# Editing a nanobody against ribosomal protein uS15

The target is small ribosomal subunit protein uS15: MSIDTQSIIENNKRSAHDTGSPEVQVALLTARIELLTKHFKIHKKDHHSRRGLLQMVNRRRSLLDYLNKKDNERYKLLIEKLGLRR

The starting nanobody, numbered sequentially along its chain, is: QVQLQESGGGLVQAGGSLRLSCAASGSITDKTVMGWYRQAPGKQREFVAISFKKLIAYAGSVKGRFTISRDNAKNTVYLQMNSLEPEDTAVYYCNVLKGLDWYWGQGTQVTVSA

Structure prediction before any mutation:
């Protein structure tokens, strides 16, 4: 694999491991997603990096869905604080 | 490349307060993830606080006692630590996630005596 997508996912888990907090995990994913999204606007044919981006987007969606079901007010605050739409 | 310098650690009695500072050598904006982690002897490094955009979040063990803040004009992040307990004894690390890489400071020792 030209991009180490599994290592990126494991780093995000490790960084937020002690809290289990969806907010921290979503924040870290959002920072990386924004960087890679800018990368693809410039380098449209980097298909290996695109797979890593899609995996991060899917994981963030799963965390947001979980938070929304568990605690809608935390979900709304997180969306507002990070400037996420949906 | 970002270089980070922590300061403000020391010895304090339980119930006391300390303010940690971390000066960054590069340009820091609200889109830069900045945070604090700590590591006690023989334990894993653990999350303390994070600041990213308008989000501020804390580990449960420090919520209500610790406050993260930042001064982007000075490229500095702070950790105000109140009501310190012996269990807060650790090396405190400032960190930045910039691009795909984490950057870490050398750490500052905080020791809380009973």
């Amino acid at each position: 694999m030209s991009i180490d997508t599994q290592s990126i996912i494991e780093n995000n888990k490790r960084s937020a491991h002690d809290t289990g907090s969806p907010e921290v995990q979503v924040a870290l994913l959002t920072a990386r997603i924004e960087l890679l999204t800018k990368h693809f606007k410039i380098h449209k044919k980097d298909h290996h990096s695109r797979r890593g981006l899609l995996q991060m987007v899917n994981r963030r969606r799963s965390l947001l869905d979980y938070l929304n079901k568990k605690d809608n007010e935390r979900y709304k605050l997180l969306i507002e604080k990070l400037g996420l739409r949906r | 490349q970002v270089q980070l310098q922590e300061s403000g650690g020391g010895l304090v009695q339980a119930g006391g307060s300390l303010r940690l500072s971390c000066a960054a050598s590069g340009s820091i904006t609200d889109k830069t993830v900045m945070g604090w982690y700590r590591q006690a002897p023989g334990k894993q490094r653990e999350f303390v606080a994070i600041s990213f955009k308008k989000l501020i979040a804390y580990a449960g063990s420090v919520k209500g006692r610790f406050t993260i803040s930042r001064d982007n004009a000075k490229n500095t992040v702070y950790l105000q630590m109140n009501s310190l307990e012996p269990e807060d004894t650790a090396v405190y690390y400032c960190n930045v996630l910039k691009g795909l890489d984490w950057y870490w400071g050398q750490g500052t020792q905080v020791t809380v005596s009973a």

Every structure and binding outcome here is a computed prediction, and none has been measured.

## Variant 1: F52L

The starting nanobody is the first baseline. F52L replaces its Phe52, a CDR2 residue resting on target Ala27, Thr30, Ala31 and Leu82. Compared with the baseline, the variant ranks lower for predicted binding. Leucine keeps target Ala27 and Leu82 but loses Thr30 and Ala31, suggesting that this patch needs the breadth of the ring.

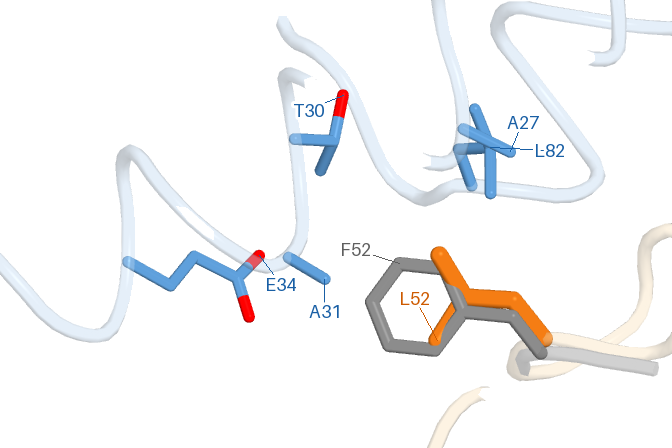
F52L beside target Ala27, Thr30, Ala31 and Leu82, with the old side chain gray, the new one orange and target residues blue. Here and below, any dashes link polar atoms that lie close in one sampled model; the description keeps to bonds found in a majority of the models.

## Variant 2: K54R

K54R changes Lys54 in CDR2, which lies against target Lys81 and shares a backbone hydrogen bond with it. On evaluation, the edit neither helps nor hurts predicted binding. Arginine forms a salt bridge with target Glu80 but loses the hydrogen bond, and these effects may cancel. The baseline keeps lysine.

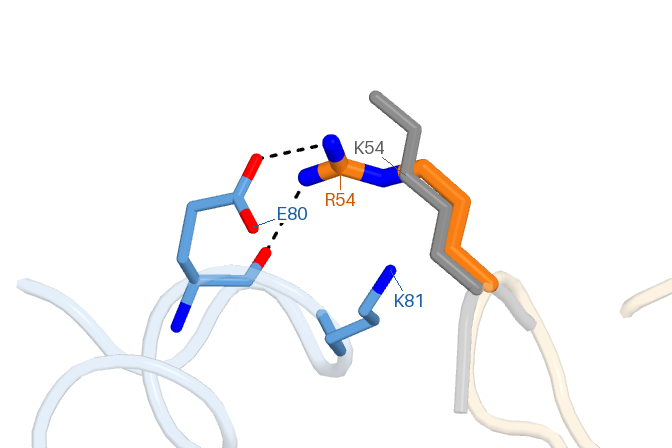
K54R with target Glu80 and Lys81.

## Variant 3: L55F

L55F enlarges Leu55 in CDR2, which touches target Glu23, Leu78 and Leu82. The variant is predicted to bind the target better and becomes the baseline. Phenylalanine keeps those contacts and adds target Val24 and Ala27, probably filling the space between the helices more completely. Elsewhere, binder Leu100 gains a backbone hydrogen bond to target Arg32.

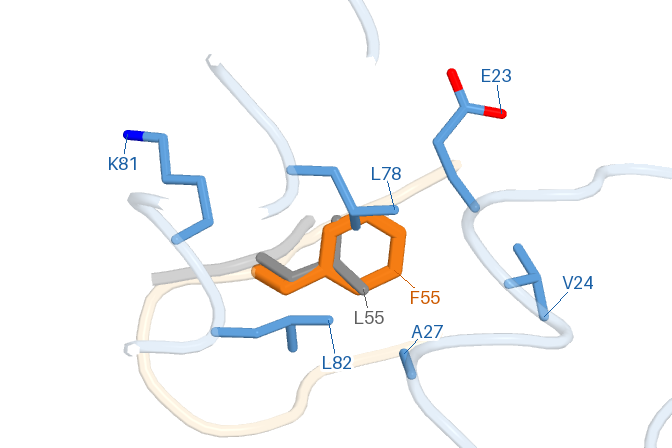
L55F among target Glu23, Val24, Ala27, Leu78 and Leu82.

## Variant 4: K54V and L97P

K54V changes the binder lysine beside target Lys81, while L97P replaces a CDR3 leucine lying on target Ala31, Arg32 and Leu35. Predicted affinity declines sharply. Valine still meets Lys81, but proline only grazes Leu35, and binder Phe52, Lys53 and Leu100 also lose contacts. Proline may distort the loop, although the edits are not tested separately.

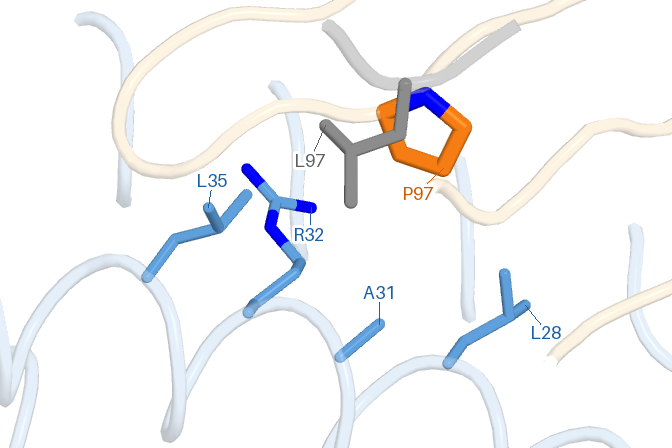
L97P with target Leu28, Ala31, Arg32 and Leu35.

## Variant 5: V33L, F55M and N95G

These edits change binder Val33 in CDR1, which grazes target Leu28 and Ala31; Phe55, between the target helices; and Asn95 in CDR3, which has no steady contact. Taken together, they leave predicted binding about the same, and none is kept. Leu33 sits more firmly on its neighbors and Met55 preserves the ring's contacts, but binder Ile50 loses target Leu28. Gains and losses may balance.

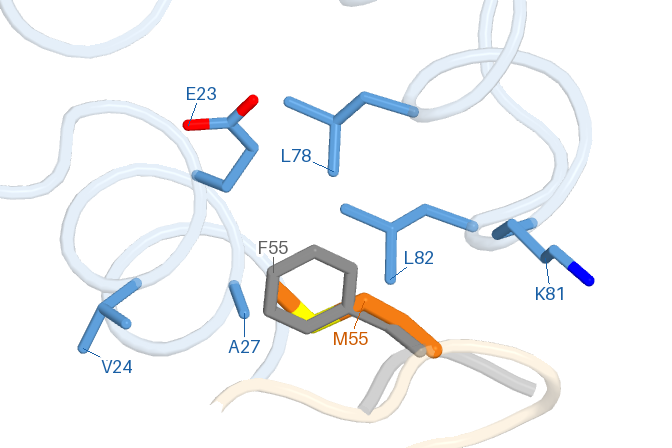
F55M among target Glu23, Val24, Ala27, Leu78 and Leu82.

## Variant 6: K31N and G99E

K31N alters a CDR1 lysine with no steady target contact, and G99E alters a CDR3 glycine that brushes target Leu35. Against the baseline, the variant ranks higher for predicted binding, and both edits are carried forward. Neither new residue adds a contact, and binder Lys53 and Leu100 lose hydrogen bonds, so the contacts do not explain the gain.

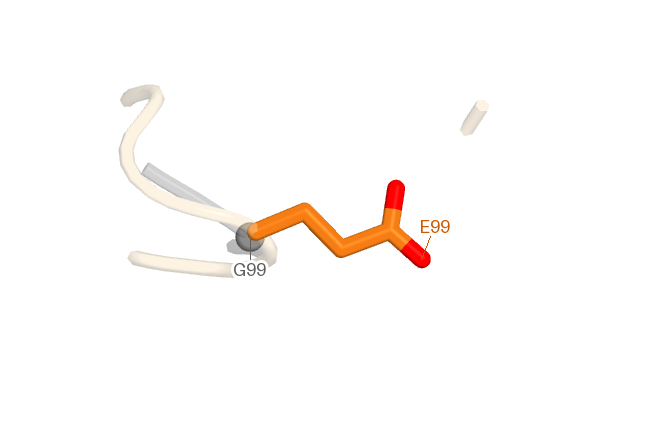
G99E, with no target residue near enough to draw.

## Variant 7: L97H

L97H replaces binder Leu97, which in this baseline rests on target Arg32 and Leu35. The edit hurts predicted binding. Histidine retains Arg32 but loses Leu35, so its polar ring seems a poorer partner for that hydrophobic side chain.

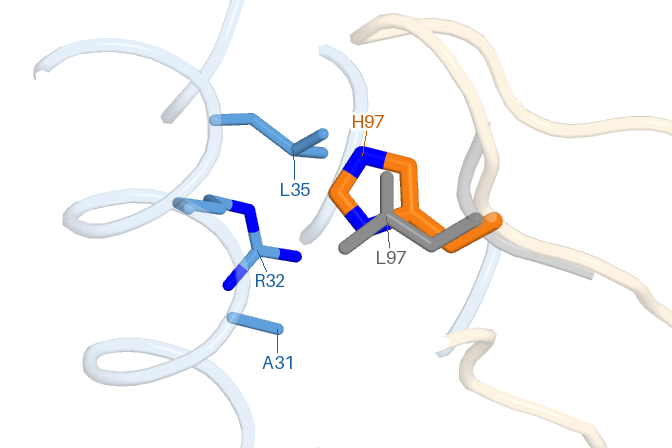
L97H with target Ala31, Arg32 and Leu35.

## Variant 8: M34V and K98M

These edits change Met34 in CDR1 and Lys98 in CDR3, neither of which touches the target consistently. The variant is expected to bind about as well as the baseline. The replacements also stay clear of the target, which probably explains the result, and neither is adopted.

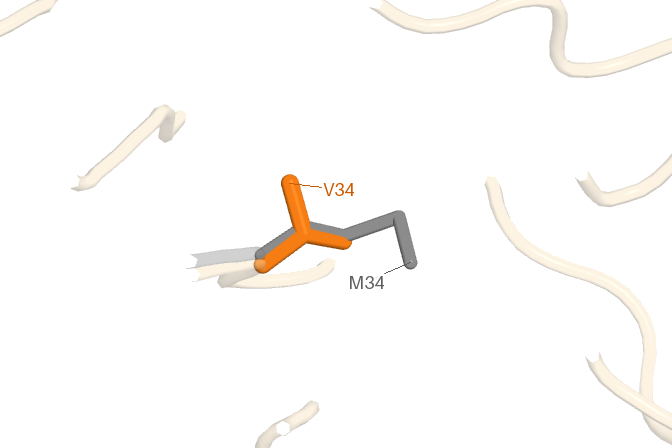
M34V, with no target residue close enough to show.

## Variant 9: F55W

F55W enlarges binder Phe55, which spans target Glu23, Val24, Ala27, Leu78 and Leu82. Computed affinity falls steeply. Tryptophan picks up target Lys81 but loses Val24 and Ala27, and binder Ile50 also loses Val24. The double ring appears too bulky to settle where phenylalanine does.

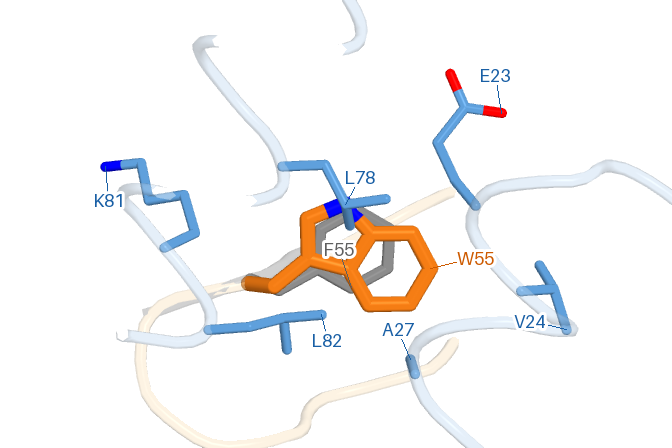
F55W among target Glu23, Val24, Ala27, Leu78, Lys81 and Leu82.

## Variant 10: F52R and F55Q

These edits replace binder Phe52 and Phe55, whose contacts overlap at target Ala27 and Leu82. The upshot is far worse predicted binding. The model finds no reliable placement for the nanobody, so new contacts cannot be assigned. Charged and polar groups probably suit this largely hydrophobic surface poorly, though the share of each edit is unknown.

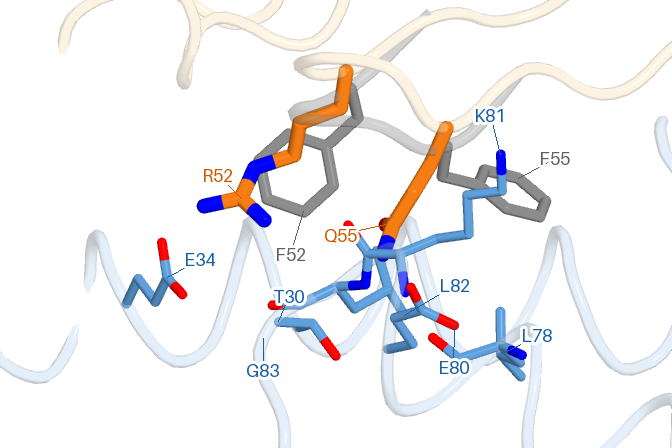
F52R and F55Q overlaid on the baseline pose, with target Thr30, Glu34, Leu78, Lys81 and Leu82.

## Variant 11: V33L, K98M and D101G

These edits change binder Val33, which grazes target Leu28 and Ala31; Lys98, which has no steady contact; and Asp101 in CDR3, which brushes target Asn11. Benchmarked against the baseline, the variant ranks higher for predicted binding and takes its place.

Leu33 now packs against target Leu28 and Ala31, Met98 brushes target Leu35, and Gly101 makes no steady contact. Binder Leu97 gains target Ala31 and binder Glu99 hydrogen-bonds to target His39, while binder Leu100 loses contacts. Fuller packing and a rearranged CDR3 may both contribute. V33L and K98M each appeared earlier in neutral variants, but with other partners, so no single edit can be credited.

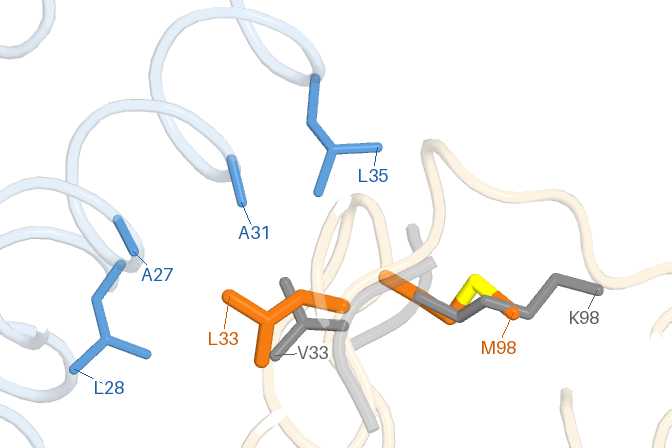
V33L and K98M with target Ala27, Leu28, Ala31 and Leu35.

## Variant 12: F52I

F52I replaces the binder ring covering target Ala27, Thr30, Ala31 and Leu82. When evaluated, the edit hurts modelled binding. Isoleucine keeps only Ala31, although binder Lys53 regains a hydrogen bond to the backbone of target Leu82. As with leucine, hydrophobicity without the ring's reach seems insufficient.

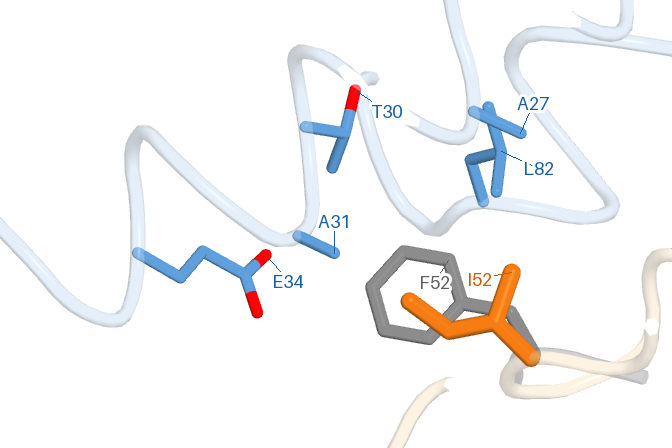
F52I beside target Ala27, Thr30, Ala31 and Leu82.

## Variant 13: F52H and L97Y

F52H changes the same ring, and L97Y replaces the binder leucine on target Ala31, Arg32 and Leu35. The variant is predicted to bind far worse. Histidine loses target Ala27, while tyrosine keeps leucine's partners. Binder Glu99 loses its hydrogen bond to target His39, though binder Leu100 gains contacts. These modest changes hardly account for so large a drop, and burying polar groups at either edited site may add a cost.

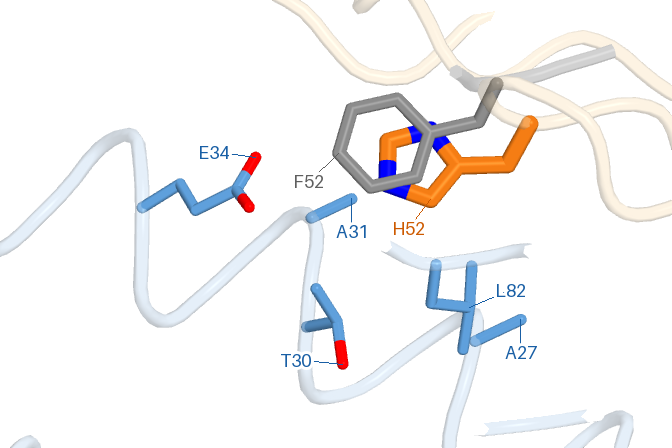
F52H beside target Ala27, Thr30, Ala31 and Leu82.

## Variant 14: F55L, A57T and L97V

These edits change binder Phe55, between the target helices; Ala57 in CDR2, which grazes target Val24; and Leu97, on target Ala31, Arg32 and Leu35. Predicted affinity declines. Leu55 loses target Glu23, Val24 and Ala27, Val97 keeps only Ala31, and Thr57 still just grazes Val24. The hydrogen bond to target His39 also disappears. The smaller side chains at 55 and 97 probably leave the interface underpacked.

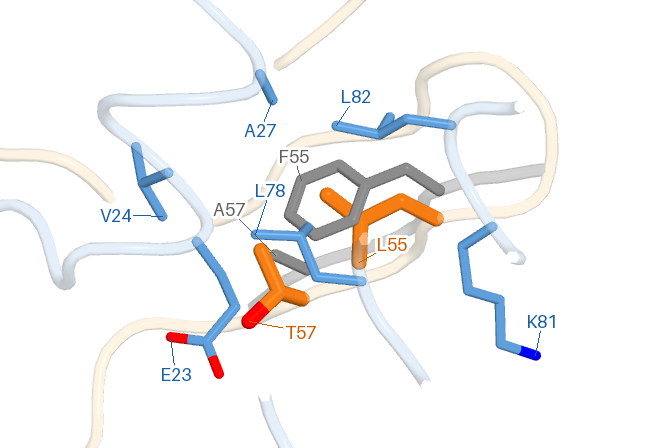
F55L and A57T with target Glu23, Val24, Ala27, Leu78 and Leu82.

## Variant 15: F52Q, F55Y and A57D

All these edits fall in CDR2, where Phe52 and Phe55 cover the surface around target Ala27 and Leu82, and Ala57 lies near target Val24. The net result is far worse predicted binding, with no dependable arrangement of the complex. An amide, a hydroxyl and a negative charge are probably costly to bury here, but their effects cannot be separated.

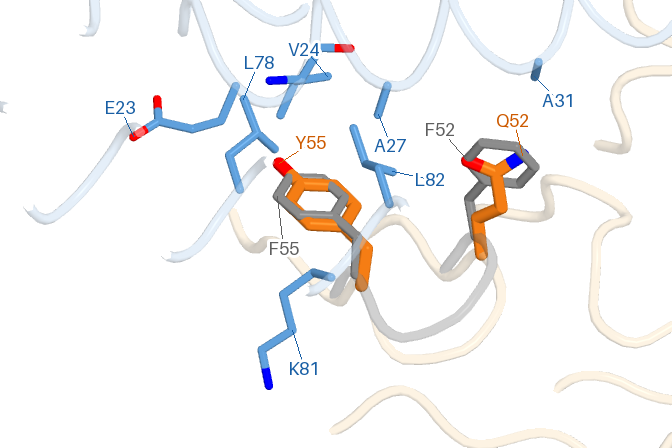
F52Q and F55Y overlaid on the baseline pose, with target Glu23, Val24, Ala27, Ala31 and Leu82.

## Variant 16: K54L, F55L and L97K

These edits replace binder Lys54, beside target Lys81; Phe55, between the helices; and Leu97, on target Ala31, Arg32 and Leu35. Relative to the baseline, the variant ranks lower for predicted binding. Leu54 keeps the backbone hydrogen bond, but Leu55 loses target Glu23, Val24 and Ala27, and Lys97 brings a positive charge close to target Arg32. The nanobody shifts and loses its hydrogen bond to target His39. Poorer packing and charge repulsion are both plausible causes.

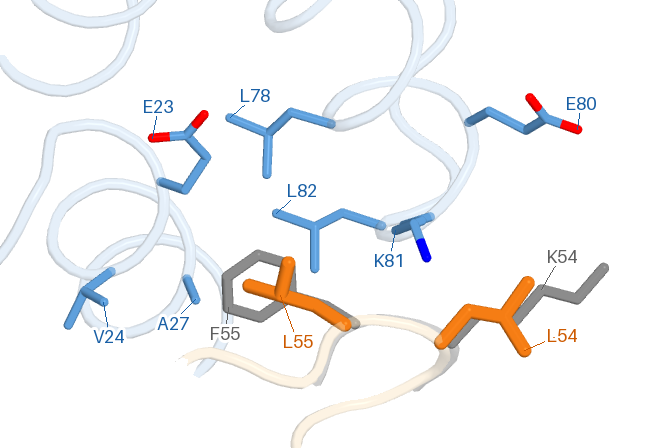
K54L and F55L with target Glu23, Val24, Ala27, Lys81 and Leu82.

## Variant 17: L33V and A57S

L33V shortens the binder leucine on target Leu28 and Ala31, while A57S changes the binder alanine grazing target Val24. Together the edits hurt predicted binding. Binder Val33 and Leu97 both lose target Ala31, whereas Ser57 keeps its light touch on Val24. This suggests that leucine at 33 supports local packing, although serine may also carry a cost.

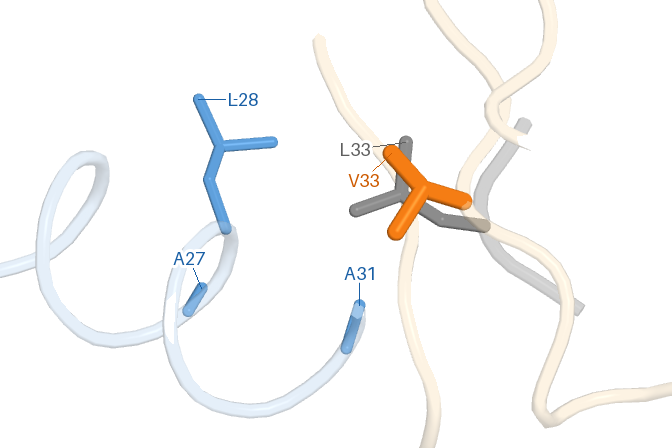
L33V with target Ala27, Leu28 and Ala31.

## The resulting design

The best design is variant 11, which carries K31N, V33L, L55F, K98M, G99E and D101G. It is predicted to bind far better than the starting nanobody, and its interface is modelled with confidence.

Its sequence is: QVQLQESGGGLVQAGGSLRLSCAASGSITDNTLMGWYRQAPGKQREFVAISFKKFIAYAGSVKGRFTISRDNAKNTVYLQMNSLEPEDTAVYYCNVLMELGWYWGQGTQVTVSA

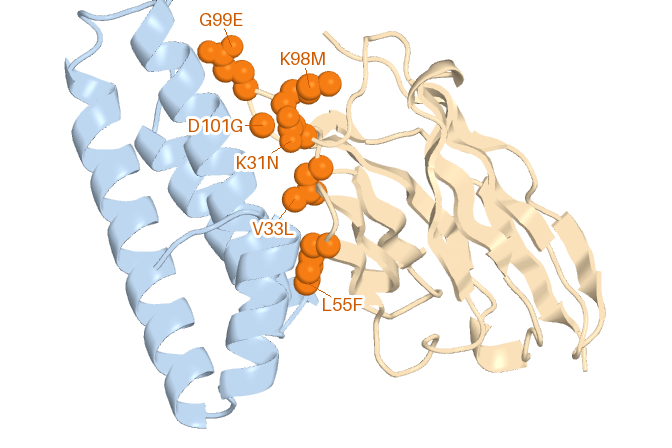
The final complex, with the target pale blue, the binder pale orange and side chains that differ from the start as orange spheres.

## What uS15 wants from a binder

The predictions favor closely fitted hydrophobic side chains across the target's helices. Phenylalanine is preferred at binder position 52, covering target Ala27, Thr30, Ala31 and Leu82, and at 55, linking target Val24 and Ala27 to Leu78 and Leu82. Methionine may also serve at 55. Leucine is favored at 97, against target Ala31, Arg32 and Leu35, and probably at 33, against target Leu28 and Ala31.

Around this core, binder Phe47, Ile50 and Trp102 add packing and Lys53 forms a salt bridge with target Glu34, though no edit tests them. Binder Lys54 and Glu99 hydrogen-bond to target Lys81 and His39, respectively, and position 54 also accepts arginine.

The predictions disfavor leucine or isoleucine at 52, leucine or tryptophan at 55, and histidine at 97. Combined edits also argue, less directly, against polar or charged side chains at 52 and 55, and against proline, valine, tyrosine or lysine at 97.